Side-chain chemistry at a minibinder interface with a phosphosugar isomerase

A surface that mixes charged side chains with small nonpolar patches sets a binder two tasks at once: to cover exposed hydrocarbon, and to compensate the polar groups from which it displaces water. The largely helical site considered here, on (4S)-4-hydroxy-5-phosphonooxypentane-2,3-dione isomerase from Pseudomonadota, is such a surface.

The target sequence is: MPNLVLVVNVTVNPEHTEALKPAMLENAANSVKEDGCLQFDVIQSQDDENTFLFYEVYIDADALASHRETPHFLKYWNMMQELGDGVKRTAQLHDLIS

The starting design is a 72-residue minibinder: SVLAGMSPEERERYRAEIERRREEMKMMFEMEFMMEAMMFLMENGESLSEEELMEGIEEMYREKLKEYLAQF

Structure prediction before any mutation:
């Protein structure tokens, strides 16, 4: 089974970016300590500082499911959800074929 | 933002609703997988080997799990 890749696109209303960005980075830093998380990059667009891409790699779907139960994920997730329409998020799963 | 004008009590209720919806989605995924696995066993339990049944159920689980994870 190939490793699982999650590509996340996040657009944050400008008034929220500086508050949410540290939470993105804290989530990433703790996520890479998980046995099943192989990579977690937070990427900020050069064209729009309020637009981000997360490149996340997990050993399998169970690892991603476990990640979503961690305190560091839930802290970021709840913070993002409390912003409502102030944050727009999409995510798509891929197989890592290299 | 929807939360900007909320009292502490309103924010706590909103957080609880977010968590409840997450738990409901997880429960629905588990129920759907269990129902599909049971139907698969009923349809194939006498025609497939135990190994083939286990492999089929594991594949169904992985596919349903990916569908669930893709929702958010």
């Amino acid at each position: 089974m190939p490793n699982l890749v999650l590509v996340v696109n996040v657009t944050v209303n400008p008034e929220h970016t500086e508050a949410l960005k540290p939470a993105m980075l804290e989530n990433a830093a703790n996520s890479v300590k998980e046995d099943g998380c192989l990579q977690f990059d937070v990427i900020q667009s050069q064209d729009d500082e309020n637009t981000f891409l997360f490149y996340e790699v997990y050993i399998d779907a169970d690892a991603l499911a476990s990640h979503r139960e961690t305190p560091h994920f839930l802290k970021y997730w709840n913070m993002m959800q409390e912003l409502g329409d102030g944050v727009k998020r999409t995510a798509q799963l891929h197989d890592l074929i290299s | 933002s929807v939360l900007a004008g909320m009292s502490p009590e309103e924010r706590e209720r909103y957080r609880a609703e977010i968590e409840r919806r997450r738990e409901e989605m997880k429960m629905m995924f588990e129920m759907e997988f269990m129902m599909e696995a049971m139907m698969f066993l009923m349809e194939n339990g006498e025609s497939l080997s135990e190994e083939e049944l286990m492999e089929g159920i594991e594949e169904m689980y992985r596919e349903k799990l990916k569908e669930y994870l893709a929702q958010f």

Every structure and binding outcome described here comes from computational prediction rather than measurement. Each mutant is made from the best design so far, called the incumbent, and is compared with it. Mutations carry forward only when the mutant becomes the incumbent.

The first mutant carries Y61R, in the binder's second helix, where Tyr61 forms a hydrogen bond to the target's Asp62. Predicted binding is stronger, and the mutant becomes the incumbent. Arg61 makes a salt bridge with the same aspartate, which suggests that this carboxylate is better served by a positive charge than by a neutral hydroxyl.

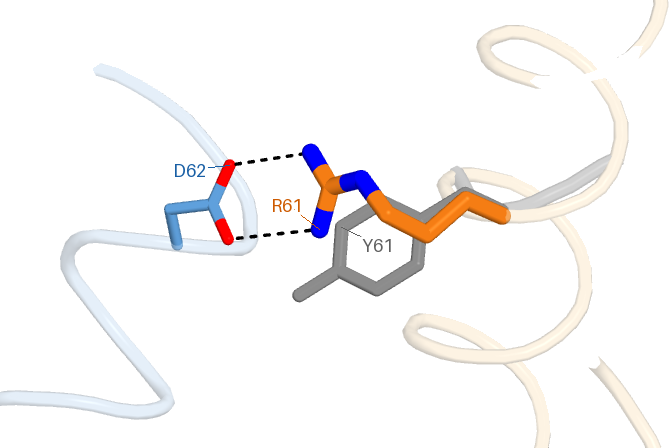
Y61R beside the target's Asp62, with the old side chain in gray, the new one in orange and the target residue in blue. Here and below, any dashes link polar atoms that lie close in one sampled model; the description keeps to bonds found in a majority of the models.

R15Y and K66L alter both helices. In the first, Arg15 lies against the target's Glu82 and forms a salt bridge with it; in the second, Lys66 only grazes the target's Met1, Ala61, Leu93 and Asp95. Predicted binding is essentially unchanged, so the incumbent stays. Tyr15 hydrogen-bonds to Glu82 and contacts the target's Asn78, while Leu66 meets its Leu4 and Ala61. The binder's Val2 and Arg62 also gain contacts, and these additions may simply offset the lost salt bridge.

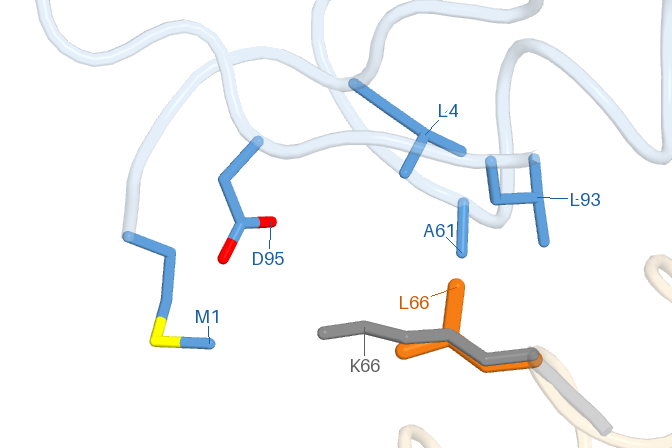
K66L with the target's Met1, Leu4, Ala61, Leu93 and Asp95.

L3G and L69F replace two leucines. Leu3, in the binder's opening loop, touches the target's Glu82 and Leu83. Leu69, in the second helix, nestles among the target's Ala61, Leu64, Ala65 and Arg68, with a backbone hydrogen bond to the arginine. The mutant is expected to be a far weaker binder and is discarded. It cannot be placed reliably on the target. Phenylalanine may be too bulky for the patch, or glycine may loosen the loop, but the effects cannot be separated.

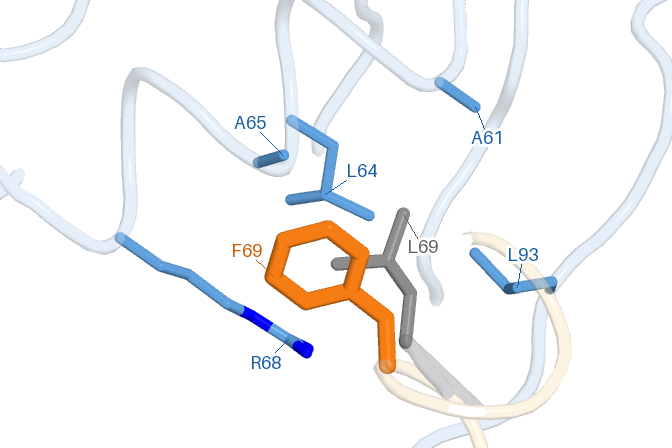
L69F, superposed on the incumbent's pose, with the target's Ala61, Leu64, Ala65, Arg68 and Leu93.

Another mutant combines I18L with K66L. Ile18, in the first helix, rests on the target's Gln81, and Lys66 has only its glancing contacts. There is no appreciable change in predicted binding, and neither mutation is kept. Leu18 still meets Gln81 and Leu66 again reaches the target's Leu4 and Ala61, but the binder's Arg22 loses its polar bonds to the target's Arg68 and Glu69. Gain and loss may cancel.

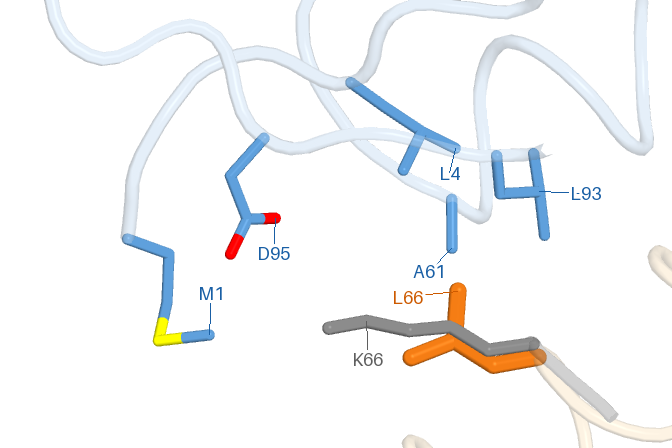
K66L in this mutant, near the target's Met1, Leu4, Ala61, Leu93 and Asp95.

F29Y and E30K change neighboring first-helix residues, neither in persistent contact with the target. The result is expected to be a stronger binder and becomes the incumbent. The new side chains also lack lasting contacts. Elsewhere, the binder's Arg11 gains a salt bridge with the target's Glu82, while its Glu23 approaches the like charge of the target's Glu69. Reversing a charge might suit this acidic site from a distance, but direct contacts do not explain the result.

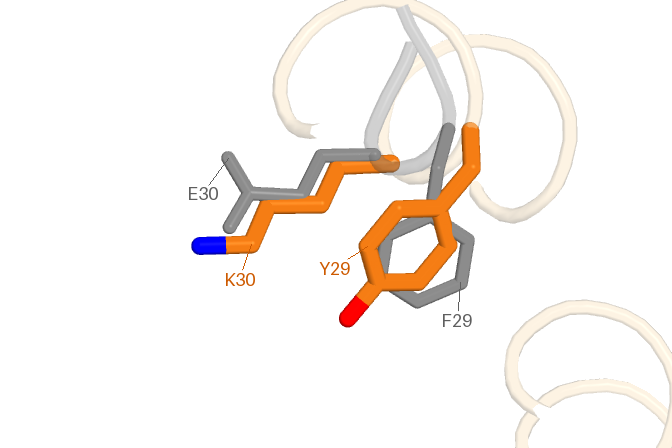
F29Y and E30K, with no target residue near enough to be drawn.

L69E puts a carboxylate in place of the leucine that sits among the target's Ala61, Leu64, Ala65 and Arg68. Predicted binding is far weaker, and the incumbent stands. The binder adopts a different pose, in which Glu69 has no stable partner. A plausible cause is the cost of burying charge against a mostly nonpolar patch, even with an arginine nearby.

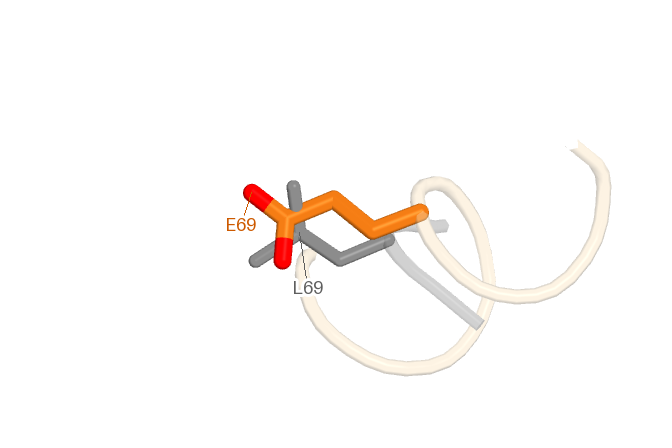
L69E, with the incumbent superposed on the mutant's pose and no target residue near enough to be drawn.

R61V exchanges the arginine paired with the target's Asp62 for a short, branched side chain. This mutant is expected to be a much weaker binder and is set aside. No dependable pose emerges. Arginine and tyrosine can both reach the aspartate and donate a hydrogen bond, so valine's inability to do so is a likely cause, perhaps compounded by its low helix propensity.

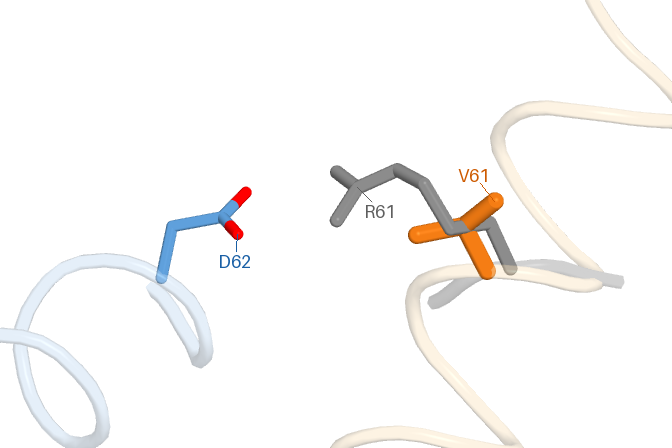
R61V, superposed on the incumbent's pose, with the target's Asp62.

Y14F and I18L lie a turn apart in the first helix. Tyr14 hydrogen-bonds to the backbone of the target's Gln81 and touches Glu82, while Ile18 rests on Gln81. Predicted binding is stronger, and both mutations carry forward. Phe14 lies across Gln81 and Glu82, and Leu18 spans the target's Asn78 and Gln81. Closer packing against the carbon portions of these polar residues may outweigh the lost hydrogen bond, although neither mutation is tested alone.

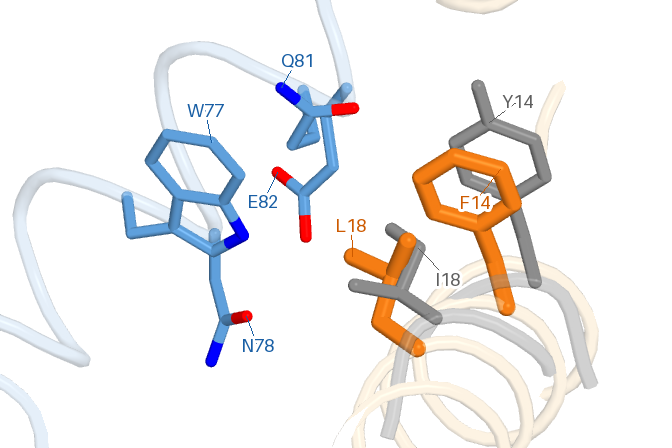
I18L and Y14F with the target's Trp77, Asn78, Gln81 and Glu82.

R62Y and F72Y introduce two tyrosines. Arg62, in the second helix, contacts the target's Met1. The terminal Phe72 leans on the target's Arg68 and Trp77, and its backbone hydrogen-bonds to Arg68 and Arg89. Expected to be a stronger binder, this mutant becomes the incumbent. Tyr72 preserves those interactions, whereas Tyr62 covers the target's Met1, Asp60 and Ala61 and hydrogen-bonds to the Ala61 backbone. The binder's Met6 also takes over from Leu3 against the target's Glu82. The broader footprint of Tyr62 is a plausible explanation, but the credit belongs to the pair.

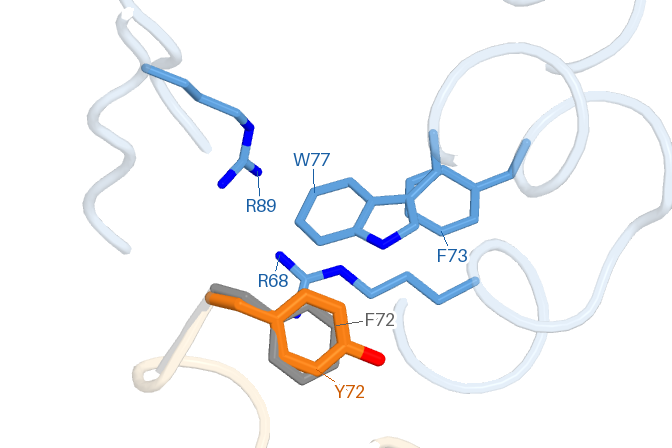
F72Y with the target's Arg68, Phe73, Trp77 and Arg89.

R61Y and Y72F restore two starting residues, replacing the arginine paired with the target's Asp62 and the tyrosine against its Arg68 and Trp77. Predicted binding is much weaker, so neither reversion is kept. Phe72 makes the same contacts as Tyr72. Tyr61 and Tyr62 both hydrogen-bond to Asp62, and Tyr62 lets go of the target's Asp60 and Ala61 backbone. Given the earlier result for Y61R alone, the missing salt bridge probably contributes.

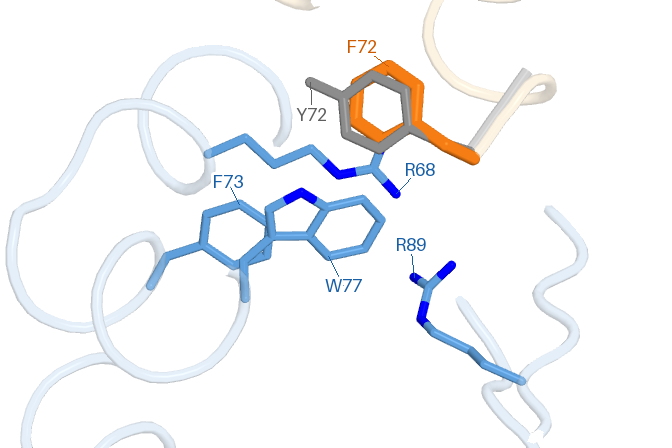
Y72F with the target's Arg68, Phe73, Trp77 and Arg89.

L3F and L69N change Leu3, now against the target's Ala19 and Leu83, and Leu69, in its patch between the target's Ala61 and Arg68. The mutant is expected to be a weaker binder and is not retained. Phe3 adds contact with the target's Met79. Asn69 hydrogen-bonds to the Ala61 backbone but packs only against Leu64, and the binder's Leu18 and Tyr72 also lose interactions. A polar bond seems a poor substitute for leucine's nonpolar fit, though L3F may share responsibility.

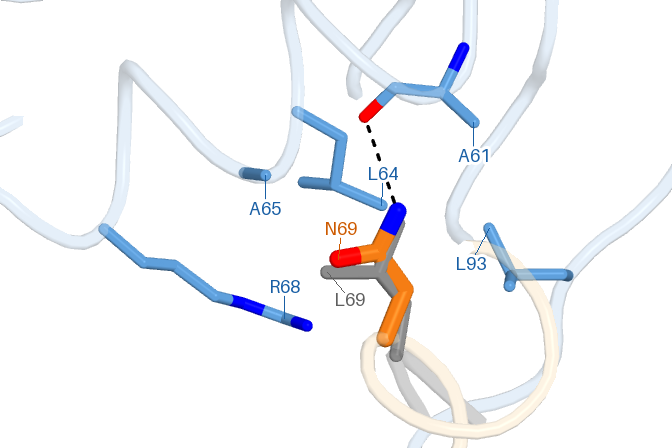
L69N with the target's Ala61, Leu64, Ala65, Arg68 and Leu93.

L65F and L69D affect successive turns of the second helix, where Leu65 covers the target's Ala61 and Asp62 and Leu69 fills the adjoining patch. Predicted binding is far weaker, leaving the incumbent in place. With no trustworthy pose, the new contacts are unknown. Aspartate probably meets the same difficulty as glutamate at binder position 69, and the larger ring at 65 may add crowding.

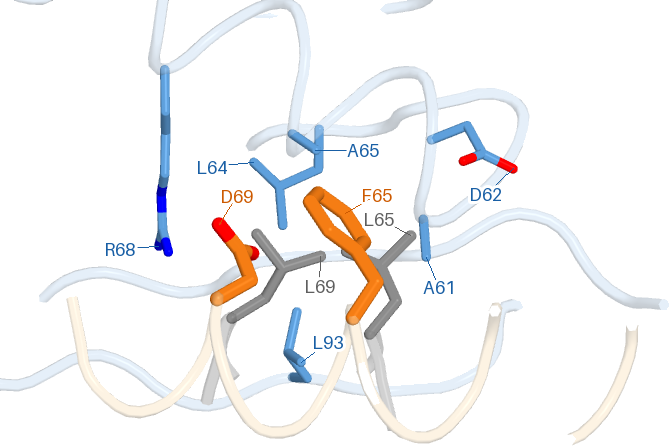
L69D and L65F, superposed on the incumbent's pose, with the target's Ala61, Asp62, Leu64, Ala65 and Arg68.

R15Q and R22H replace two first-helix arginines. Arg15 touches the target's Asn78 and forms a salt bridge with Glu82. Arg22 pairs with the target's Glu69, hydrogen-bonds to its Arg68 backbone and lies against its Leu74. Predicted binding is weaker, and the mutant is dropped. Gln15 and His22 hydrogen-bond to the respective glutamates, but both salt bridges disappear and the binder's Leu18 leaves Asn78. Shorter, largely neutral donors appear to replace the arginines only in part.

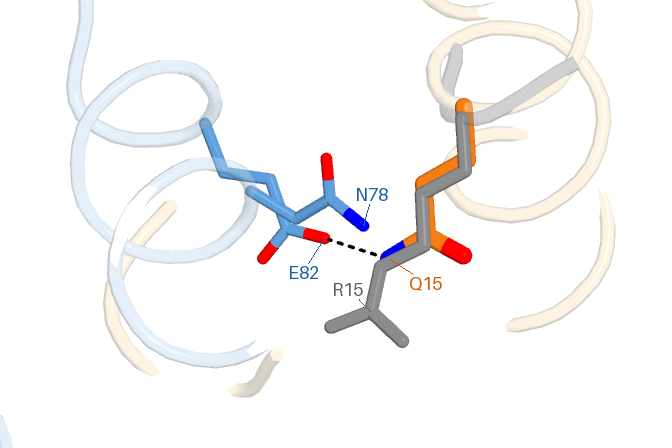
R15Q with the target's Asn78 and Glu82.

R22Y and L65V alter the arginine that engages the target's Arg68, Glu69 and Leu74, and the leucine over its Ala61 and Asp62. A far weaker binder is expected, and the incumbent remains. Tyr22 merely brushes Arg68 and Glu69, and Val65 retains only Ala61. The binder's Glu58 moves near the like charge of Asp62, while its Arg15 and Leu18 leave the target's Asn78. Losing contacts on both helices probably unsettles the wider interface.

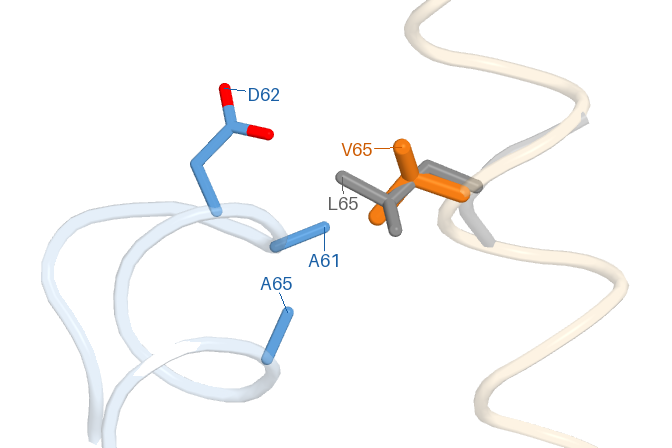
L65V with the target's Ala61, Asp62 and Ala65.

K26R changes the first-helix lysine that forms a salt bridge with the target's Glu69. Predicted binding is weaker, so lysine stays. Arg26 maintains the bridge, but the binder's Met6 and Arg15 lose packing against the target's Glu82 and Asn78, respectively, as its Val2 gains contact with Glu82. The bulkier guanidinium may shift the binder, although the local contacts offer no clear explanation.

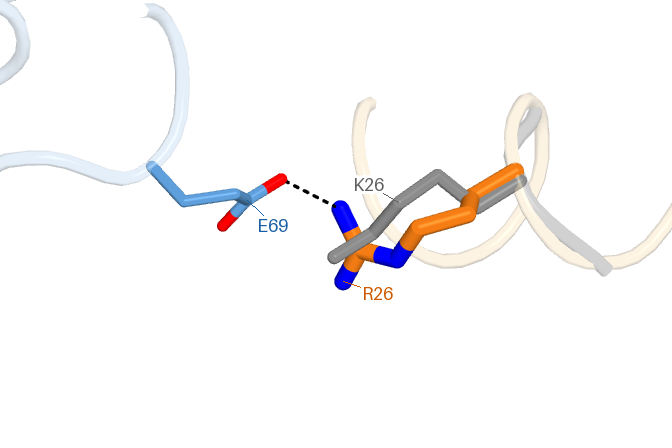
K26R with the target's Glu69.

R22E and L65F replace the arginine paired with the target's Glu69 and the leucine resting on its Ala61 and Asp62. This mutant is expected to be a much weaker binder and is rejected. Its placement on the target is uncertain. Repulsion between the binder's Glu22 and the target's Glu69 is a likely factor, but both mutants containing Phe65 lack a reliable pose, so the ring may also matter.

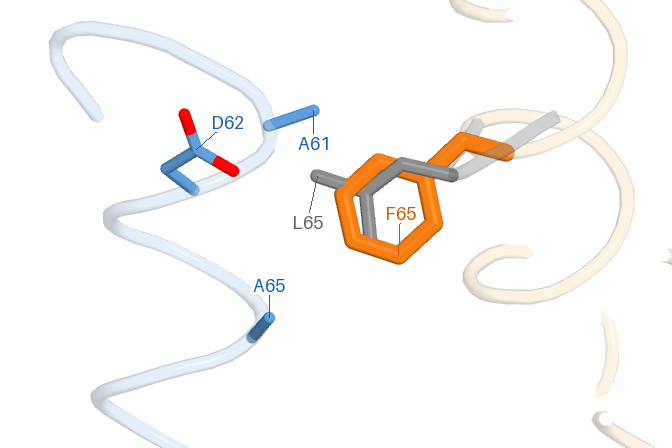
L65F, superposed on the incumbent's pose, with the target's Ala61, Asp62 and Ala65.

The best design overall carries Y14F, I18L, F29Y, E30K, Y61R, R62Y and F72Y. Its interface is modelled with confidence, and it is expected to be a far stronger binder than the starting design.

Its sequence is: SVLAGMSPEERERFRAELERRREEMKMMYKMEFMMEAMMFLMENGESLSEEELMEGIEEMRYEKLKEYLAQY

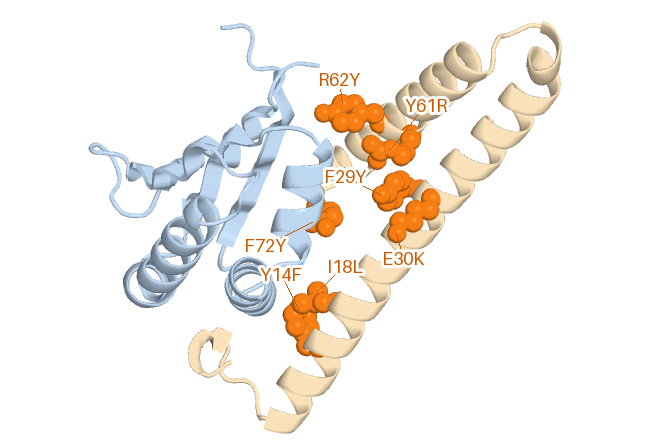
The whole final complex, with the target in pale blue, the binder in pale orange and the side chains that differ from the start as orange spheres.

The predictions favor a binder that meets the target's carboxylates with positive charges: Arg61 for Asp62, Arg15 for Glu82, and Arg22 with Lys26 for Glu69. They also favor leucines at binder positions 65 and 69, over the patch around the target's Ala61. The binder's Phe14 and Leu18 supply nonpolar cover for the target's Asn78, Gln81 and Glu82, while its Tyr62 and Tyr72 set aromatic rings against the target's Met1 and Trp77, respectively. These four residues, like Tyr29 and Lys30 outside the interface, are supported only as pairs.

The clearest things to avoid, each tested alone, are glutamate at binder position 69, valine at 61 and, less severely, arginine at 26. Combined mutations also argue against other polar or bulky residues at 69, and against replacing Arg22 or Leu65. Overall, the predictions favor keeping the salt bridges and closely fitting leucines intact while extending the packing around them.